# Edits to a minibinder against a Caudoviricetes tail assembly chaperone

The target was a tail assembly chaperone from unclassified Caudoviricetes.

Target sequence: MSATETTEVQAQAPEILSREDALAKIFSAKPEHQDTVLFGVAVQLRNPTLEEVLDAQAQEDKKRAAVDMLIRYVFLPNGEKLFGEEHVESLLGLPFGKDLQDIQKAIMKLSGIEVKGDDKSQAEADPA

Starting binder sequence: MRRLRRLMRRKGMDFYDLLEEAFERLVARDPEVDPVDWFFLANDFLYHPDEFYDLYDDFYDEHGGEYAGDEEVFVNFLREMVDKLRRER

Predicted starting complex, target first:
Amino acid sequence: MSATETTEVQAQAPEILSREDALAKIFSAKPEHQDTVLFGVAVQLRNPTLEEVLDAQAQEDKKRAAVDMLIRYVFLPNGEKLFGEEHVESLLGLPFGKDLQDIQKAIMKLSGIEVKGDDKSQAEADPA
Amino acid sequence: MRRLRRLMRRKGMDFYDLLEEAFERLVARDPEVDPVDWFFLANDFLYHPDEFYDLYDDFYDEHGGEYAGDEEVFVNFLREMVDKLRRER
Repeated sequence: MSATETTEVQAQAPEILSREDALAKIFSAKPEHQDTVLFGVAVQLRNPTLEEVLDAQAQEDKKRAAVDMLIRYVFLPNGEKLFGEEHVESLLGLPFGKDLQDIQKAIMKLSGIEVKGDDKSQAEADPA
Repeated sequence: MRRLRRLMRRKGMDFYDLLEEAFERLVARDPEVDPVDWFFLANDFLYHPDEFYDLYDDFYDEHGGEYAGDEEVFVNFLREMVDKLRRER
């Protein structure tokens, strides 16, 4: 028994990557994504980069912020962004209805702001 | 934020589900509130959750005693947020 285990034991503690390997792994992280349809067109929702989130938080024009949500989250299935800065006026002209409402709901769920069904302990109750 | 966490634990809901449920109650009570209002509210929360929480705490401190419980305070807070966002867009 022991001889085989001795031959295969490479790690004695949780694996600690070299700095270079750790950086490569982190920077290769893929965004969580979801396939969906917008106005009859197959699209993919992807979480934006940290820079894009910070830029969104700096935007004070609420109307522009709503359009920027579409620019930042909506991609072609191949991973290219579908919309850009040149499309702002066209996006503002889209009909408001179920398609926009459904895509926003999907974006909200993808963003990870809330995890549905989390039933962690409720043993501590705040004073009411 | 503490008050929202308490409400979330009591109802067994994450925050997005709580927000959506409360907004549905608001729409049921006030037919002038519409899906455009939700669209801007949800987008504002997506990018400014801490400000949203701070505004709720302020609302609760000023008006919380006017309502029957935390669920009612939250629904009425959302009504105020709708009015605020209408003025801003």

All structures and effects on binding were computed predictions, not measurements.

## 1. R6M and F39H

With R6M and F39H, the binder ranked far worse than the starting design, the initial template. Binder F39, on helix 3, had rested against target A66, M69, F96, L100 and Q104, while R6 had no stable contact. The variant could not be placed reliably. Polar histidine may suit that largely hydrophobic patch poorly, though the edits were not separated.

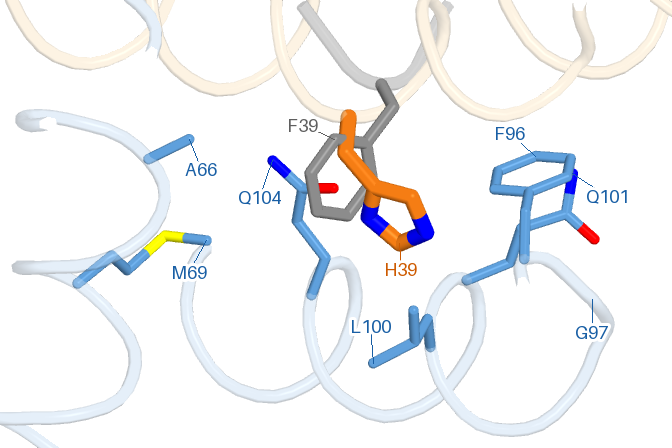
F39H, with the old side chain in gray, the new one in orange, and target residues including M69, F96 and Q104 in blue. Throughout, dashed lines are the polar contacts of just the one model drawn; the text follows the consensus of the predictions, so the two can differ.

## 2. F39L

F39L was predicted to bind worse, and its position on the target was uncertain. Because leucine is also nonpolar, this site probably needs the size or flat face of phenylalanine as well as its hydrophobicity.

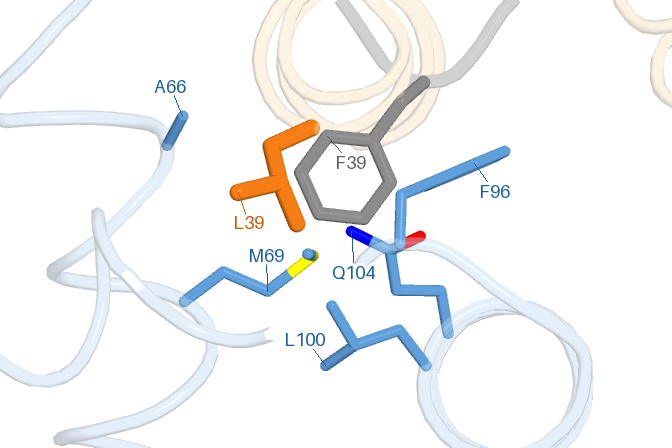
F39L among target A66, M69, F96, L100 and Q104.

## 3. R2M

R2M left predicted binding essentially unchanged and was not kept. Neither side chain at this N-terminal loop position engaged the target consistently.

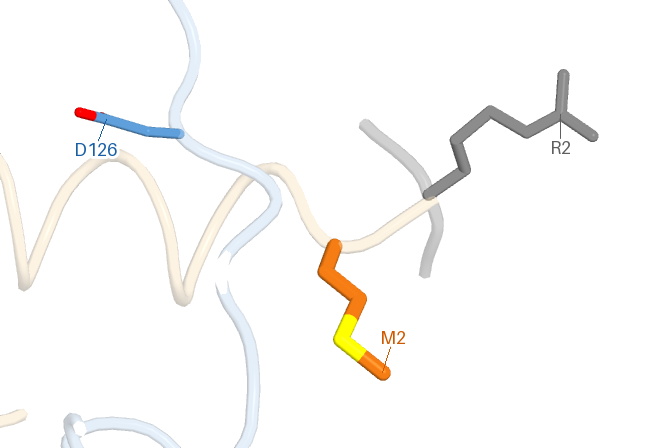
R2M, shown with target D126.

## 4. R2M and F40W

Pairing R2M with F40W was computed to be unfavorable. Binder F40 had lain against target K62, K63 and A66, and the variant had no reliable binding mode. Since R2M alone was neutral, tryptophan was the likely cause, perhaps through its bulk.

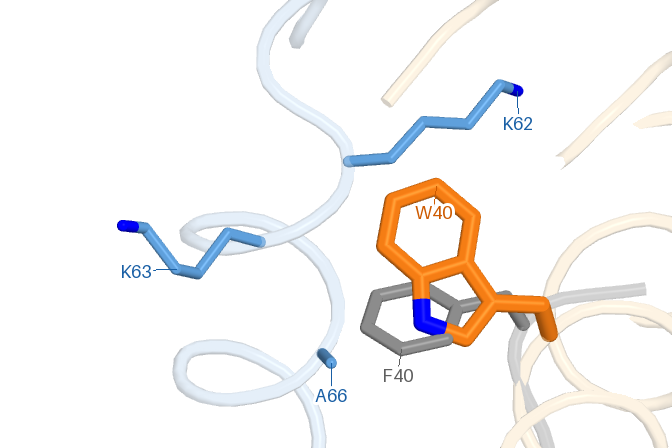
F40W beside target K62, K63 and A66.

## 5. Y16I and L46W

Predicted binding was reduced by Y16I with L46W. Binder I16 kept tyrosine's contact with target M108 but lost K109 and E114. Binder W46 still met target M69, Y73 and I113 but traded M108 for S111, and binder Y47 lost its backbone hydrogen bond to target Q57. Either lost packing at 16 or crowding at 46 could be responsible.

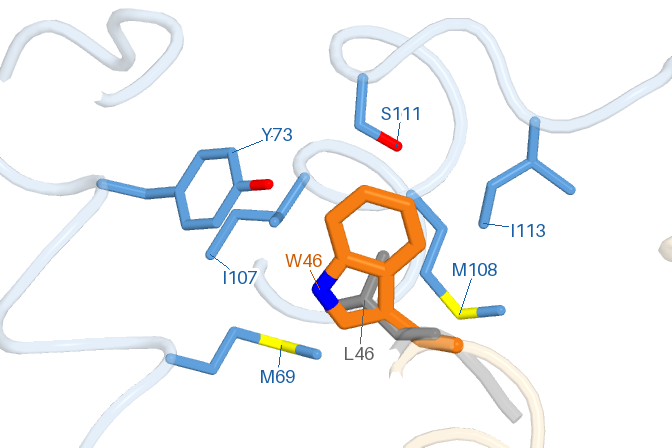
L46W among target M69, Y73, M108, S111 and I113.

## 6. D14G

D14G ranked better and became the template. The binder's loop aspartate had sat near the similarly charged target E114, whereas glycine only grazed E114, V115 and K116. Relief of repulsion is the simplest explanation, although a more flexible loop may have contributed.

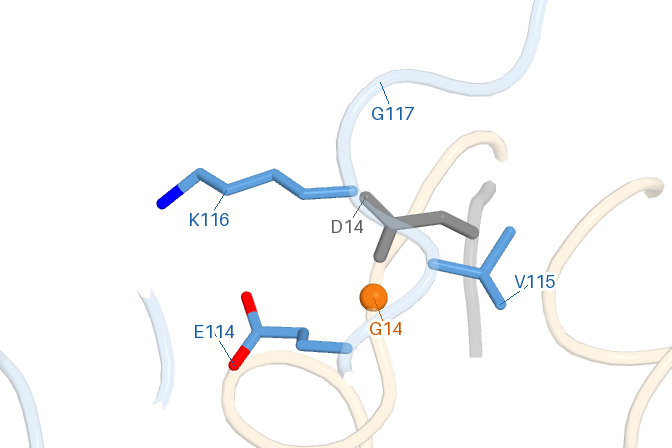
D14G near target E114, V115 and K116.

## 7. W38K, P49R and L85E

Together, W38K, P49R and L85E greatly improved predicted binding, and all were carried forward. Binder E85 formed a salt bridge with target K62, where leucine had only packed, and binder E88 and R89 also gained interactions with that lysine. Binder K38 brushed target Q101, where tryptophan had no stable contact, and R49 kept proline's contact with target I113. Binder F15 newly met target M108. Charge pairing plausibly helped, but no edit was isolated.

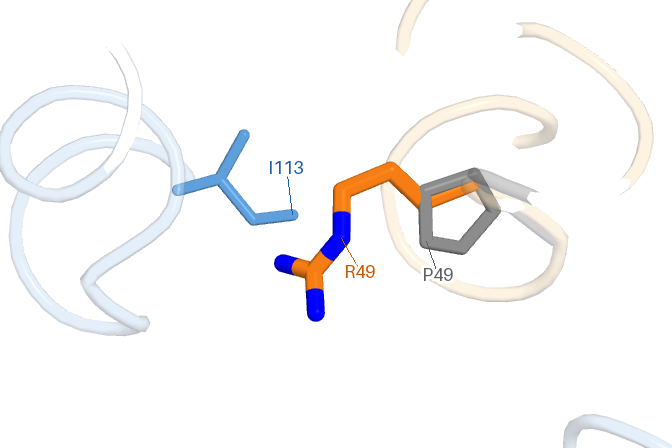
P49R beside target I113.

## 8. N43V, L46F and D50R

The variant carrying N43V, L46F and D50R ranked far worse than the new template. Binder V43 settled against target A65 and A66, while position 50 remained unengaged. Binder F46 added target Y73, I107 and S111 to leucine's M69, M108 and I113. However, binder F15 lost target M108, F39 lost target M69, and Y47 lost its bond to target Q57, suggesting that the new packing displaced existing contacts.

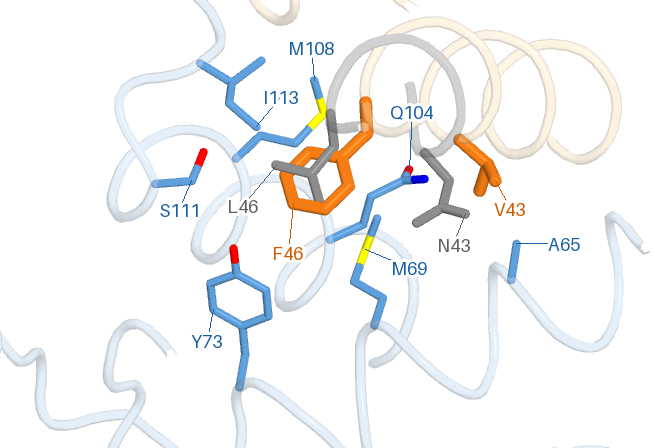
L46F and N43V with target A65, M69, Y73 and M108.

## 9. R9H, K38Y and F40I

Combining R9H, K38Y and F40I was computed to be strongly unfavorable. Binder H9 reached target K120, but Y38 made no lasting contact, and I40 kept target K62 while losing K63. The salt bridge from binder D17 to target K105 also disappeared. These losses may have outweighed the gains, with no single edit clearly responsible.

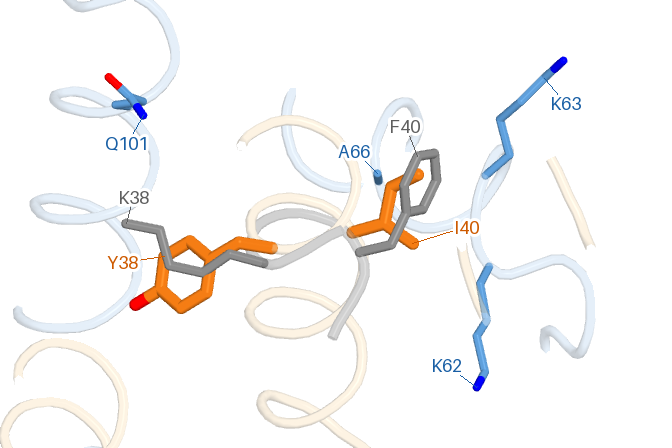
F40I and K38Y with target K62, K63, A66 and Q101.

## 10. A42G

A42G sharply reduced predicted binding. Binder A42 had packed against target Q104, whereas glycine only skimmed Q104 and M108, and binder Y16 lost its Q104 contact too. The methyl group probably fills a small gap, and glycine may also destabilize helix 3.

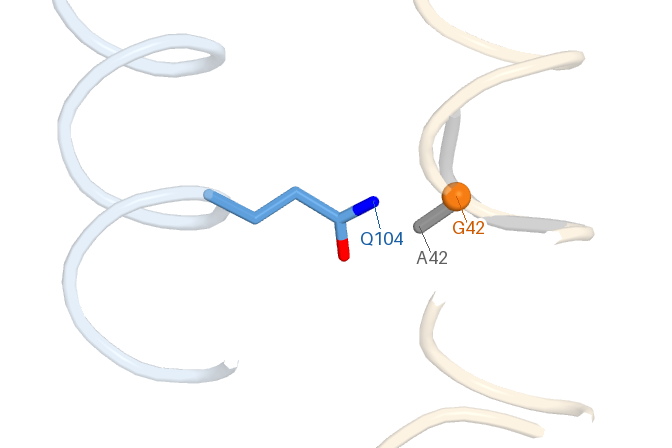
A42G beside target Q104.

## 11. L46F

On its own, L46F was predicted to bind much worse. The ring gained target Y73 and S111 but lost I113, and binder F15, F39 and Y47 gave up the same contacts as in variant 8. This edit could therefore account for that result, probably because an aromatic ring crowds a site that fits leucine.

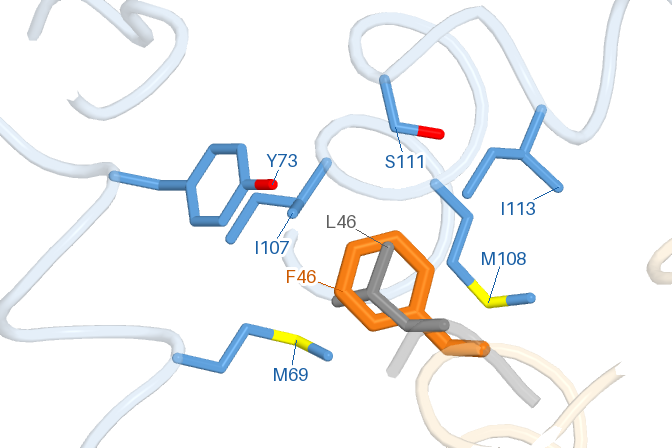
L46F among target M69, Y73, M108, S111 and I113.

## 12. R5F and F39L

R5F with F39L ranked far worse. Binder F5 found a new contact on target V115, but L39 retained only target F96 and Q104, losing M69 and L100. This agreed with variant 2 and suggested that leucine cannot span the patch.

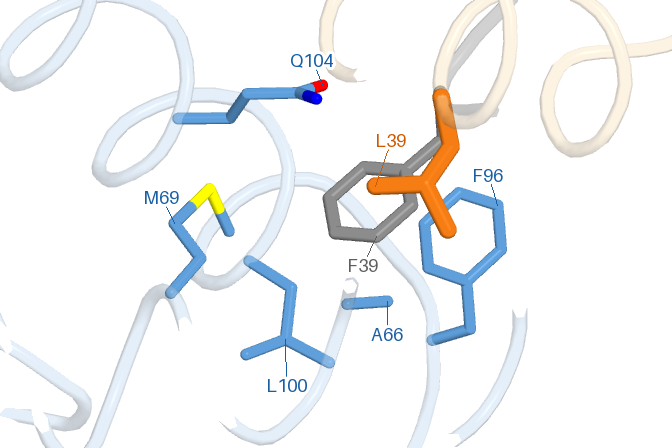
F39L with target M69, F96, L100 and Q104.

## 13. R9K, L46F and H48N

Predicted binding was greatly reduced with R9K, L46F and H48N. No dependable complex emerged, so the fate of binder H48's contact with target Q57 was unclear. L46F, already unfavorable alone, may have been sufficient.

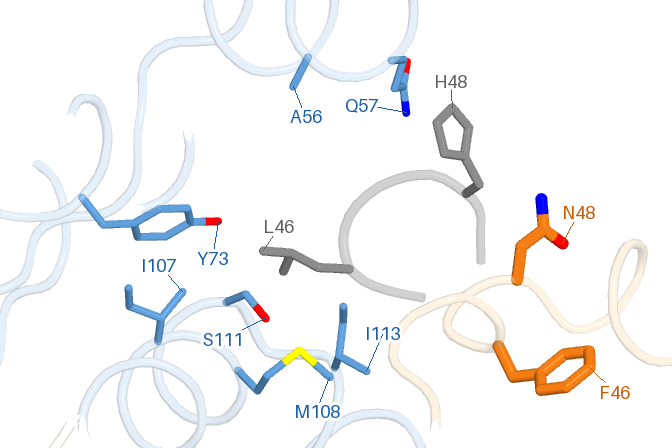
L46F and H48N overlaid on the template's pose, with target Q57, Y73, M108 and I113.

## 14. R5Q, F39T and E88Y

A variant with R5Q, F39T and E88Y was predicted to bind far worse. It could not be positioned with confidence. The edits removed both the binder's F39 ring and the E88 charge that paired with target K62, and either loss could have mattered.

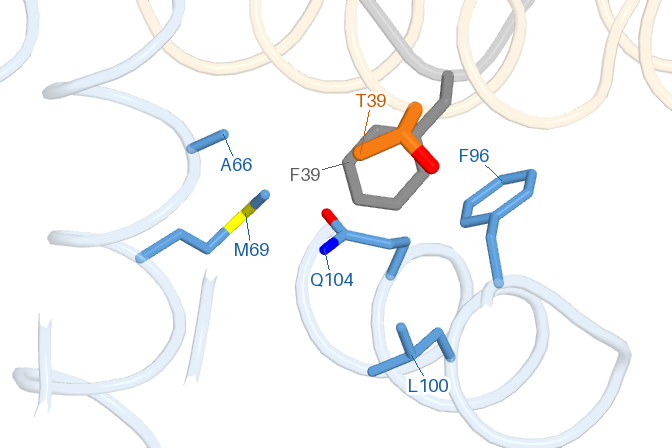
F39T among target M69, F96, L100 and Q104.

## 15. D17E, F40L and A42G

D17E, F40L and A42G were jointly computed to be highly unfavorable. The binder shifted: E17 lacked aspartate's salt bridge to target K105, L40 lost target K63, and G42 barely reached target Q104. A42G alone had been costly, so the other edits' effects remained uncertain.

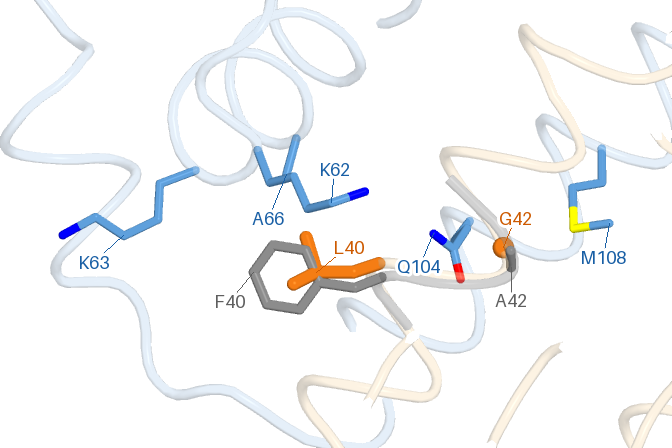
F40L and A42G with target K62, K63, Q104 and M108.

## 16. N43V and Y47W

N43V with Y47W improved predicted binding, and this variant became the template. Binder V43 packed against target A65, A66 and M69, which asparagine had only brushed. Binder W47 preserved tyrosine's contacts with target A56 and Q57, spread onto V53, A65, D68, M69, R72 and Y73, and hydrogen-bonded to the A65 backbone. Both edits plausibly improved nonpolar packing, though neither was tested alone.

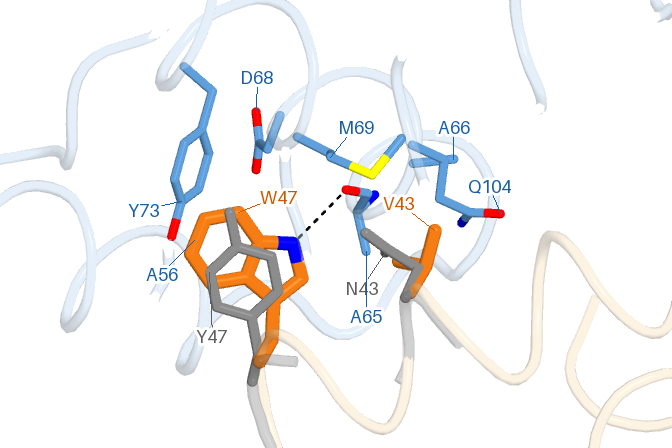
Y47W and N43V with target A56, A65, A66, M69 and Y73.

## 17. M13Q and P35K

M13Q with P35K ranked about the same, so the template stayed. Binder position 13 remained marginal, while K35 kept proline's contact with target F96 and added Q101. Binder D17 came near the like-charged target E114, possibly offsetting any gain.

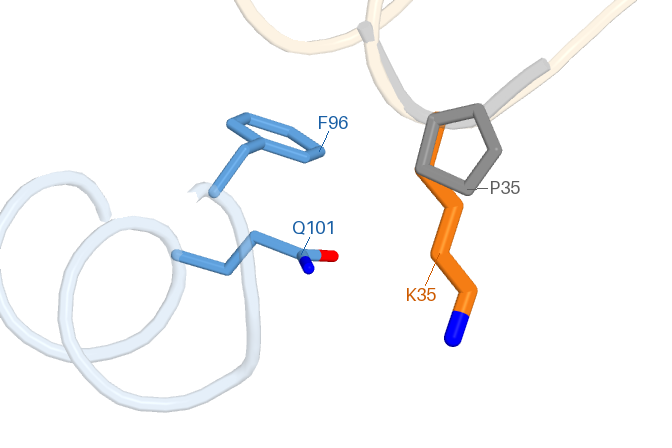
P35K beside target F96 and Q101.

## Final design

Variant 16 was the best overall, carrying D14G, W38K, N43V, Y47W, P49R and L85E. It ranked far better than the start, with a confidently predicted interface.

Final binder sequence: MRRLRRLMRRKGMGFYDLLEEAFERLVARDPEVDPVDKFFLAVDFLWHRDEFYDLYDDFYDEHGGEYAGDEEVFVNFLREMVDKERRER

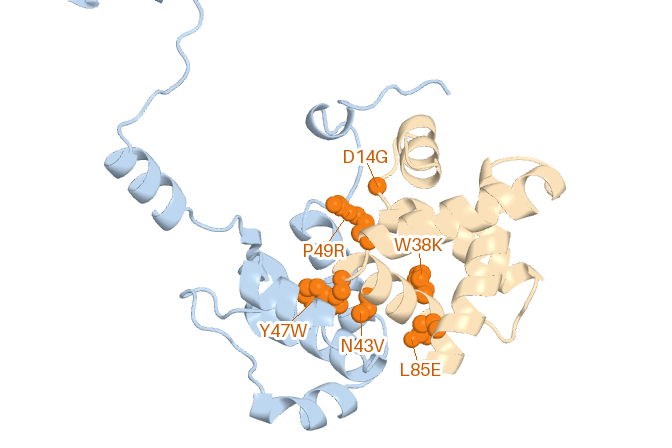
The final complex, with the target in pale blue, the binder in pale orange and the changed side chains as orange spheres.

## What this target wants from a binder

The predictions favored a hydrophobic face on binder helix 3 with closely matched side-chain sizes: phenylalanine at 39 against target M69, F96 and L100; phenylalanine at 40 against target K63 and A66; alanine at 42 against target Q104; and leucine at 46 between target M69, M108 and I113. Valine at 43 and tryptophan at 47 were favored as a pair around target A65 and M69.

Around this core, the best design placed binder D44 and E88 opposite target K62, binder D17 and E20 opposite target K105, and the binder's aromatic F15, Y16 and F45 on target M108.

The predictions argued against an aspartate at binder position 14 near target E114, replacing F39 or F40, glycine at 42, and aromatic rings at 46, although the evidence at 40 came only from combined edits. Extra contacts at one position were no guide to better predicted binding when neighboring residues lost theirs.